# Reshaping a nanobody against a BetI-type repressor domain

The starting nanobody lies across a largely helical surface of its target, a BetI-type transcriptional repressor C-terminal domain-containing protein from Streptomycetaceae.

Target: MLSRQVPARERLDAFVDLYLPDGHRDPRWTLWLEVWNRSTTADDETRVRQRELELAWHRDLVALLAEGISRGEFRAVDADRFAVRTRALLDGFGTYLVVGLPGIDREQVLGHVGEHLDTSLLPASSI

Starting binder: DVQLVESGGGLVQAGGSLGLSCAASGTTFRINTMGWYRQAPGKQREMVATSSVTGNTEYADSAKGRFTISRDNAKNTVYLQMNSLKPEDTAVYYCNYVILGPFGLALEYWGQGTQVTVSS

Predicted starting complex, target first:
């Protein structure tokens, strides 16, 4: 599913699908909002470990993007900065879904994220 | 919550092989990294190998070429095949399960550990 043999764009789509909540009151994402609230009081040792885990994860996403760039499937963008922006976008839309914001559903969110990926990563000739 | 069950440890002669497995059960998440750490007596716990759901794998320098991590996502199970074992590989091996959340957050779970002893 996330095999490196599959086109990088399809791997990104699979990642986005796995990342986003199913919808309103998704229990996994509701848990994460609680974890986020408590993280503001974490001790230094816990914060160091959290940073290590987050950096490893960030590198994982950057590697996927860099592979797409090296294969010529994506434009030569700054993969690190693009990953930061994409994660923020997913977090924002994921929050909208889990809180049940009126007029926002999963299909619309996937459309917004897909458009972001298309316009930002794909060469103009493939659009 | 998540429970991790390791198996496959034991006593083996130098140059031998062992396979470890670890199954995650309970509340599991689709975006995760599973892996193996080890702790020898008097030493700090160190990473041995990790495998993410995105297909990224990492190995400690001491493991490269001898150990192979693999995973079965349908079973939430990670495997470590250890070949050409050396006495310095003697340690308690711990399964590690890290789930990725939004907002730069992660949750981390550890198994109870399985002893690997390599005799010289």
């Amino acid at each position: 599913m996330l095999s490196r043999q599959v086109p990088a764009r399809e791997r990104l789509d699979a990642f986005v699908d796995l990342y986003l909540p199913d919808g309103h009151r998704d229990p996994r994402w509701t848990l994460w909002l609680e974890v986020w609230n408590r993280s503001t009081t974490a001790d230094d040792e816990t914060r160091v470990r959290q940073r290590e885990l987050e950096l490893a994860w960030h590198r994982d996403l950057v590697a996927l993007l860099a592979e797409g760039i090296s294969r010529g499937e994506f434009r030569a963008v700054d993969a690190d900065r693009f990953a930061v922006r994409t994660r923020a976008l997913l977090d924002g839309f994921g929050t909208y879904l889990v809180v049940g914001l009126p007029g926002i559903d999963r299909e619309q969110v996937l459309g917004h994220v897909g458009e972001h990926l298309d316009t930002s990563l794909l060469p103009a000739s493939s659009i | 919550d998540v429970q991790l069950v390791e198996s496959g440890g034991g006593l083996v002669q130098a140059g031998g092989s062992l396979g470890l497995s670890c199954a995650a059960s309970g509340t599991t998440f689709r975006i995760n990294t599973m892996g193996w750490y080890r702790q020898a007596p008097g030493k700090q716990r160190e990473m041995v190998a990790t495998s993410s759901v995105t297909g990224n794998t990492e190995y400690a320098d001491s493991a490269k070429g001898r150990f192979t991590i693999s995973r079965d996502n349908a079973k939430n199970t990670v495997y470590l095949q250890m070949n050409s074992l050396k006495p310095e590989d003697t340690a308690v091996y711990y399964c590690n399960y890290v789930i990725l959340g939004p907002f730069g957050l992660a949750l981390e779970y550890w198994g109870q550990g399985t002893q690997v002893t390599v005799s010289s």

Numbering runs sequentially along each chain, without an antibody scheme. Every structure and binding outcome here is computed, not measured.

The binder's CDR3 spreads over target Y19, W29, W32, W36, L53 and W57, with a backbone hydrogen bond to D91 and a salt bridge to R49. CDR1 rests against target F15, L18 and R28, while CDR2 hydrogen-bonds to D60. This is our first baseline.

## F29P and L100P

In our computational screen, F29P with L100P is predicted to weaken binding. Binder position 29 lets go of target R28, and P100 keeps target W57 but loses Y19. Binder R30 and I31 also shed contacts, and gains elsewhere evidently fail to compensate.

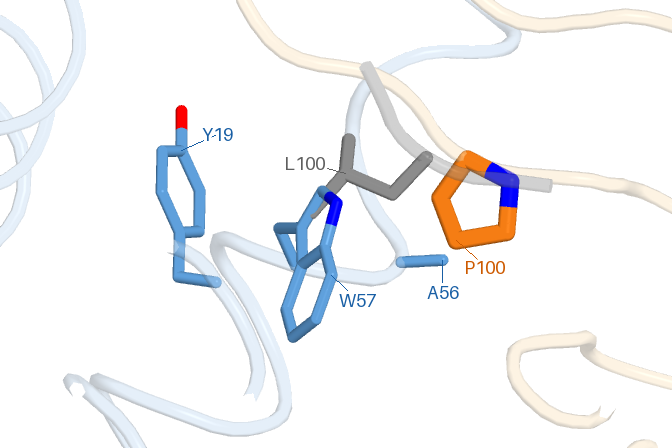
L100P near target Y19, A56 and W57, with the old side chain gray, the new orange and target residues blue. Here and below, any dashes link polar atoms that lie close in one sampled model; the description keeps to bonds found in a majority of the models.

## G101D and G104Q

The sequence containing G101D and G104Q is predicted to bind far more loosely. The two CDR3 glycines only graze the target, around Y19 and R87 respectively, yet the variant cannot be placed reliably. Perhaps the loop needs their small size or backbone freedom.

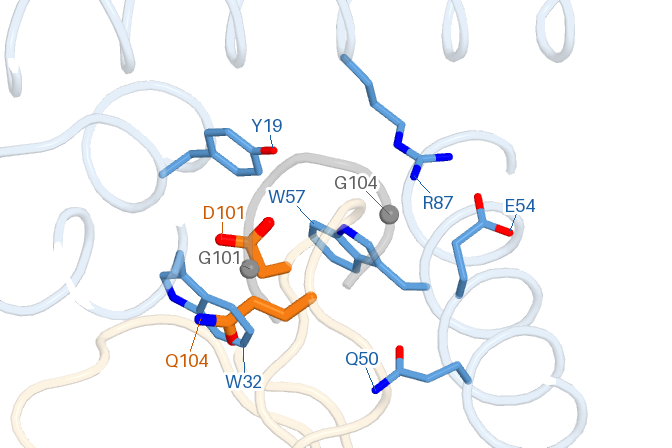
G101D and G104Q overlaid on the baseline pose, near target Y19, W32, E54 and R87.

## S52T and F103L

Together, S52T and F103L destabilize the modelled complex. Binder T52 still hydrogen-bonds to target D60. L103 keeps the backbone bond to target D91 but loses the phenyl ring's contact with L33 and W36, a possible cost that this pair cannot isolate.

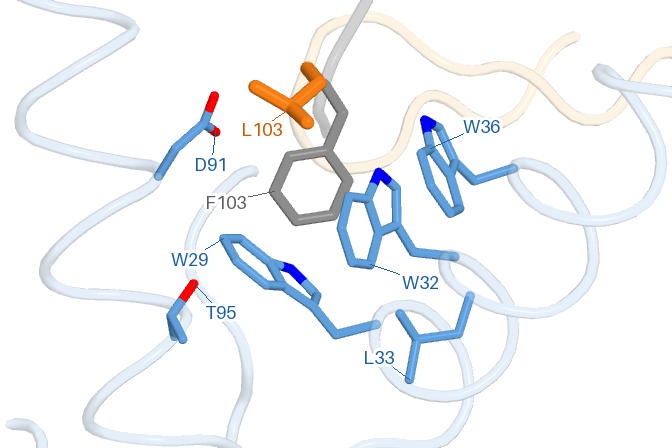
F103L beside target L33, W36 and D91.

## T33R and V53F

With T33R and V53F, predicted affinity increases. Binder position 33, previously idle, forms a salt bridge with target D60, while S52 and T54 lose their hydrogen bonds to it. Where valine only brushed target L2, F53 lies against A14, F15 and L18. A matched charge and a covered hydrophobic patch are both plausible gains, and both enter the baseline.

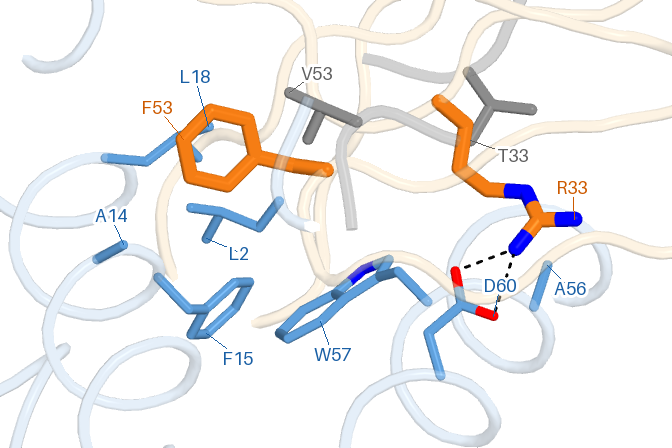
T33R and V53F among target A14, F15, L18 and D60.

## F29L, G101H, F103G and A106L

With F29L, G101H, F103G and A106L, the binder likely ranks far below the baseline. No dependable pose emerges. The replacements remove aromatics that met target R28 and W36, and add bulk where the binder's backbone bonded to target Y19 and Q50. Any could be responsible.

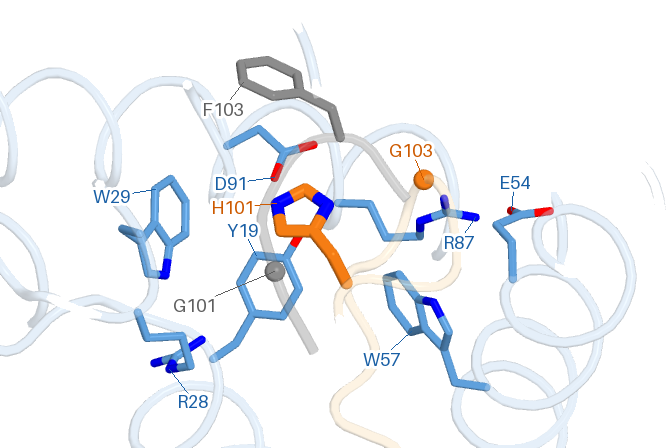
F103G and G101H overlaid on the baseline pose, near target Y19, W29 and D91.

## S51Y, T54I, G104N and E108M

The combination S51Y, T54I, G104N and E108M is predicted to weaken binding sharply. Binder Y51 finds no steady partner, I54 trades target F15 for D60, and M108 forfeits the salt bridge to target R49. Binder N104 gains a hydrogen bond to target R87, but that does not rescue the set.

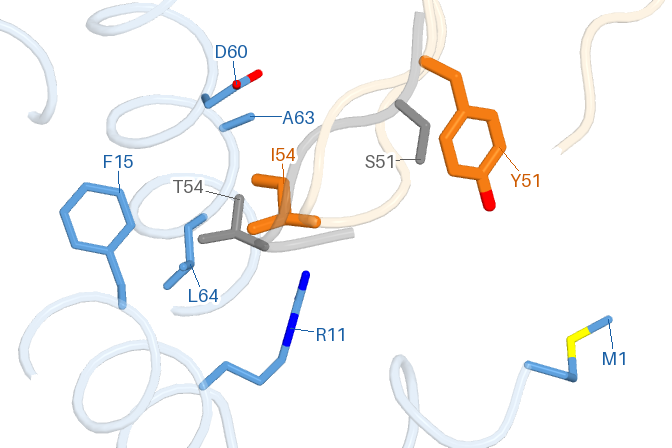
T54I and S51Y near target M1, R11, F15, D60 and L64.

## N56D and L100M

The sequence carrying N56D and L100M binds more loosely in the prediction. Binder D56 exchanges a hydrogen bond with target D60 for a salt bridge with R4. M100 retains target W57 but loses F15, Y19 and a backbone bond to R28, which may outweigh the new charge pair.

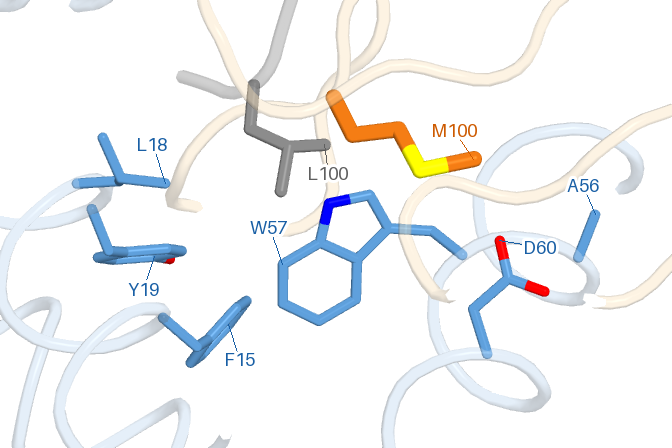
L100M near target F15, Y19 and W57.

## I31M, N32F, I99L and F103L

The set I31M, N32F, I99L and F103L stabilizes the computed complex and becomes the baseline. Binder N32 only skimmed the target, whereas F32 settles against F15, L18, W57 and D60. That filling looks the likeliest gain, though it is not isolated. Binder M31 and L99 keep their predecessors' contacts, and L103 again gives up target L33 and W36. Binder S52 and T54 regain their hydrogen bonds to D60.

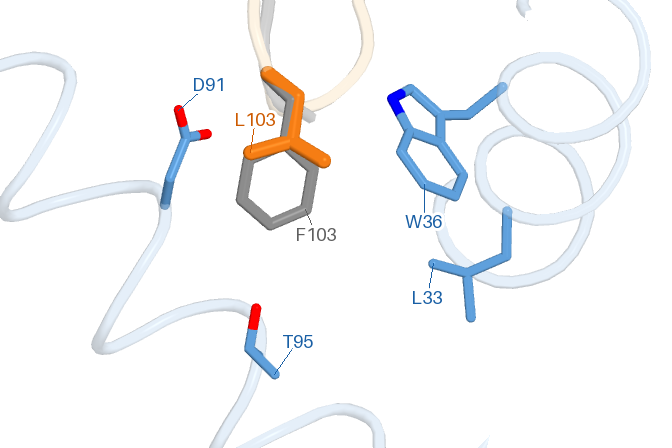
F103L near target L33, W36, D91 and T95.

## S52I and P102R

Given S52I and P102R, affinity will probably fall steeply. The model finds no trustworthy placement. Isoleucine cannot make serine's hydrogen bond to target D60, and arginine brings a long, charged chain where a compact proline nestled against target W29 and W32.

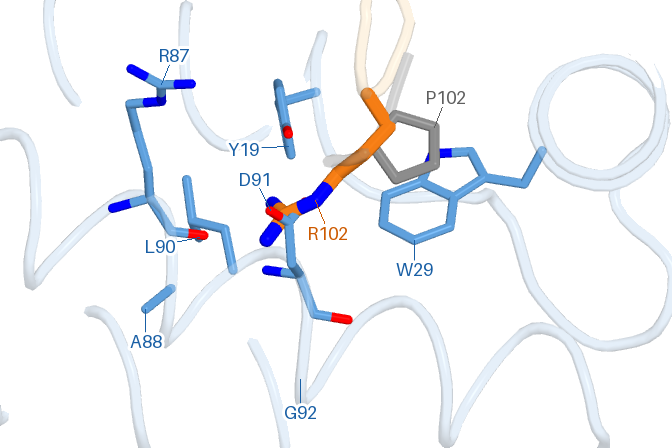
P102R overlaid on the baseline pose, near target Y19, W29, R87 and D91.

## G101Y, P102F, G104Y and A106M

With G101Y, P102F, G104Y and A106M, the binder is expected to rank well beneath the baseline. Its position on the target becomes uncertain. Four small CDR3 residues grow at once, so a loop that approached target Y19, W32 and Q50 closely probably no longer fits.

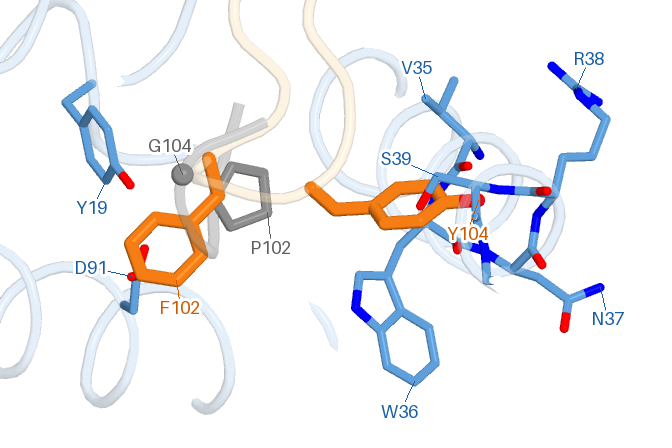
P102F and G104Y overlaid on the baseline pose, near target Y19, V35, W36 and D91.

## R30I and N56D

Our calculations predict weaker binding for R30I with N56D. Binder I30 still touches target L18 but loses arginine's salt bridge and hydrogen bond to D17. Binder D56 drops hydrogen bonds to target R4 and D60 and sets a negative charge beside the latter. Both changes look electrostatically costly.

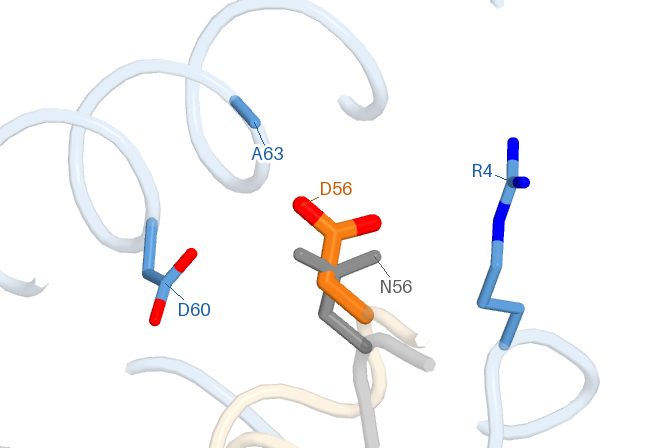
N56D near target R4, D60 and A63.

## F53A and G101R

The sequence with F53A and G101R is expected to bind much less tightly. There is no credible pose to inspect. Alanine removes the ring covering target A14 and L18, while arginine may crowd the spot where glycine's backbone bonded to target Y19.

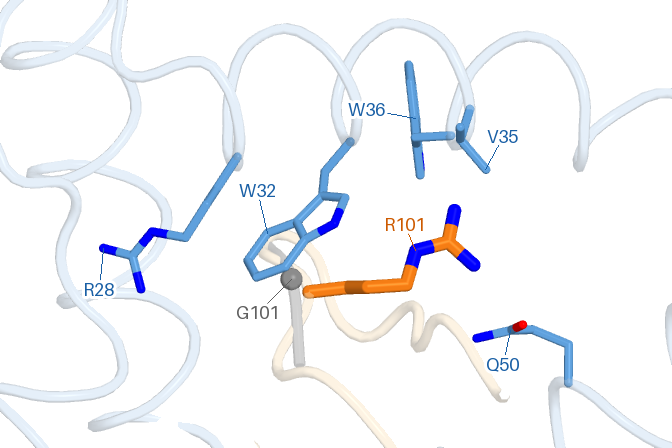
G101R near target R28, W32, W36 and Q50.

## F29T and G104S

F29T and G104S together greatly destabilize the predicted complex. Binder T29 loses target P27 and hardly reaches R28. S104 contacts target E54 and hydrogen-bonds to R87, but its neighbor L103 loses packing against target D91. As with asparagine, a new bond at 104 accompanies a large loss, hinting that even a small side chain disturbs the loop.

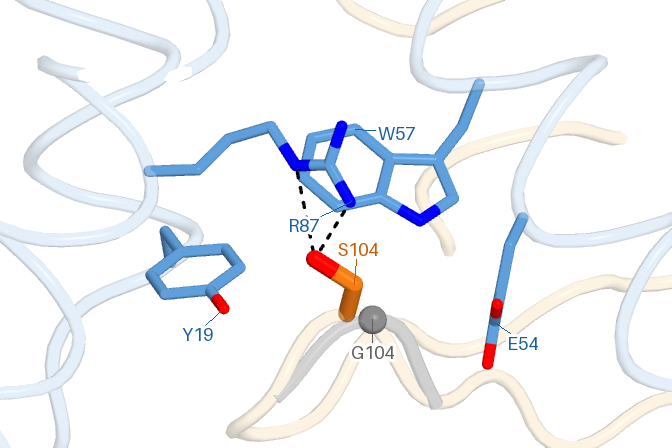
G104S among target Y19, E54, W57 and R87.

## S52T and N56S

With S52T and N56S, affinity is expected to rise, and the pair joins the baseline. Binder T52 now leans on target D60 without a hydrogen bond. S56 leaves target R4 and D60 to hydrogen-bond with R11, and binder T54 also trades its D60 bond for contact with R11. This shift may suit CDR2 better. Both S52T and F103L have now appeared in losing and winning variants, so context seems to matter.

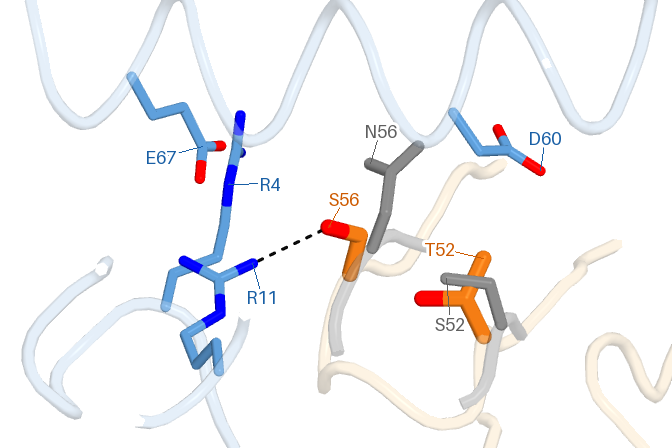
N56S and S52T near target R4, R11, D60 and E67.

## F53S and L100M

With F53S and L100M, the binder probably ranks far behind the baseline. Binder S53 loses target A14 and scarcely meets L18, and G104 loses a backbone bond to target W57. M100 adds target L18 and Y19 to its contacts, so the missing ring at 53 is the more obvious suspect, although methionine also featured in an earlier loss.

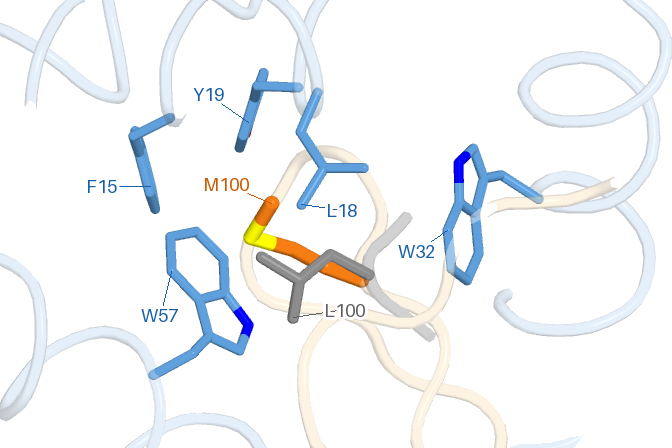
L100M among target F15, L18, Y19 and W57.

## F29W, L103P, G104P and L107R

The screen predicts much weaker binding for F29W, L103P, G104P and L107R. No convincing pose results. Prolines lack the amide hydrogen and restrict a stretch of backbone that bonded to target Y19, D91 and W57. Arginine replaces a hydrophobic contact with target W32, and tryptophan adds bulk beside target P27 and R28.

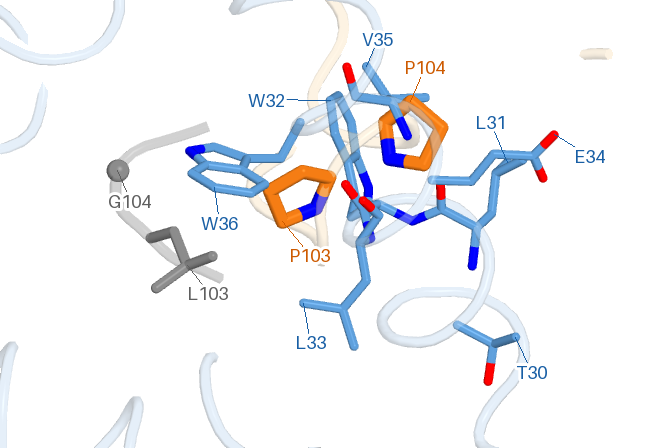
L103P and G104P overlaid on the baseline pose, near target W32, L33 and W36.

## G101D and L103W

The sequence containing G101D and L103W is modelled as binding far more loosely. Again the binder cannot be placed with confidence. Tryptophan may be too large beside target D91, but every variant that replaces binder G101 has lost its pose, which casts suspicion on the aspartate.

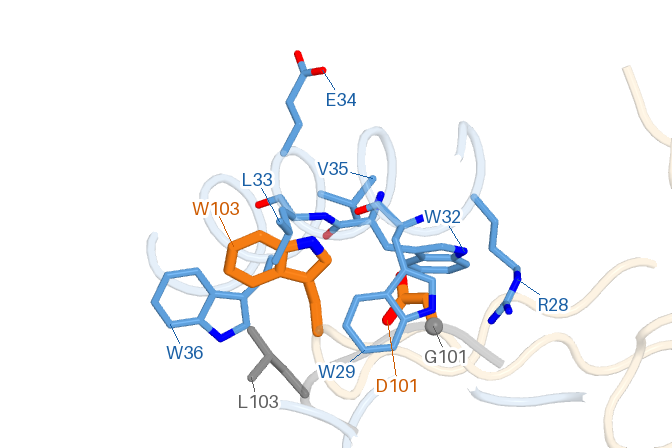
L103W and G101D overlaid on the baseline pose, near target R28, W29, W32 and W36.

## The final design

The best design carries I31M, N32F, T33R, S52T, V53F, N56S, I99L and F103L. It has a confidently modelled interface and is predicted to bind far better than the start.

Final binder: DVQLVESGGGLVQAGGSLGLSCAASGTTFRMFRMGWYRQAPGKQREMVATSTFTGSTEYADSAKGRFTISRDNAKNTVYLQMNSLKPEDTAVYYCNYVLLGPLGLALEYWGQGTQVTVSS

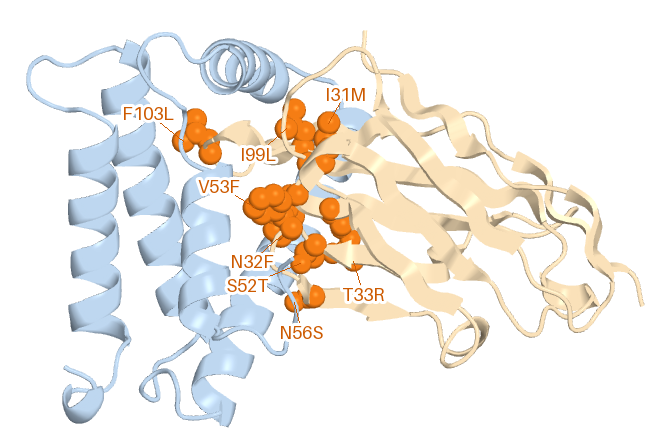
The final complex, with the target pale blue, the binder pale orange and side chains that differ from the start as orange spheres.

## What this target wants

The predictions favor aromatics at binder 32 and 53, covering the hydrophobic patch of target A14, F15, L18 and W57, with leucine at 100 alongside and phenylalanine at 29 against target P27 and R28. They also favor complementary charges: binder R30 with target D17, R33 with D60, and E108 with R49. In CDR2, small hydroxyl-bearing residues at 52, 54 and 56 suit target D60 and R11.

CDR3 appears to depend on a close backbone fit. The models favor keeping binder G101, P102, G104 and A106 small, with leucine or phenylalanine at 103 and leucines at 105 and 107 against target W32. They argue against replacing either glycine, adding prolines, shrinking F29 or F53, or placing aspartate at 56. Since replacements always came in groups, each preference remains an inference.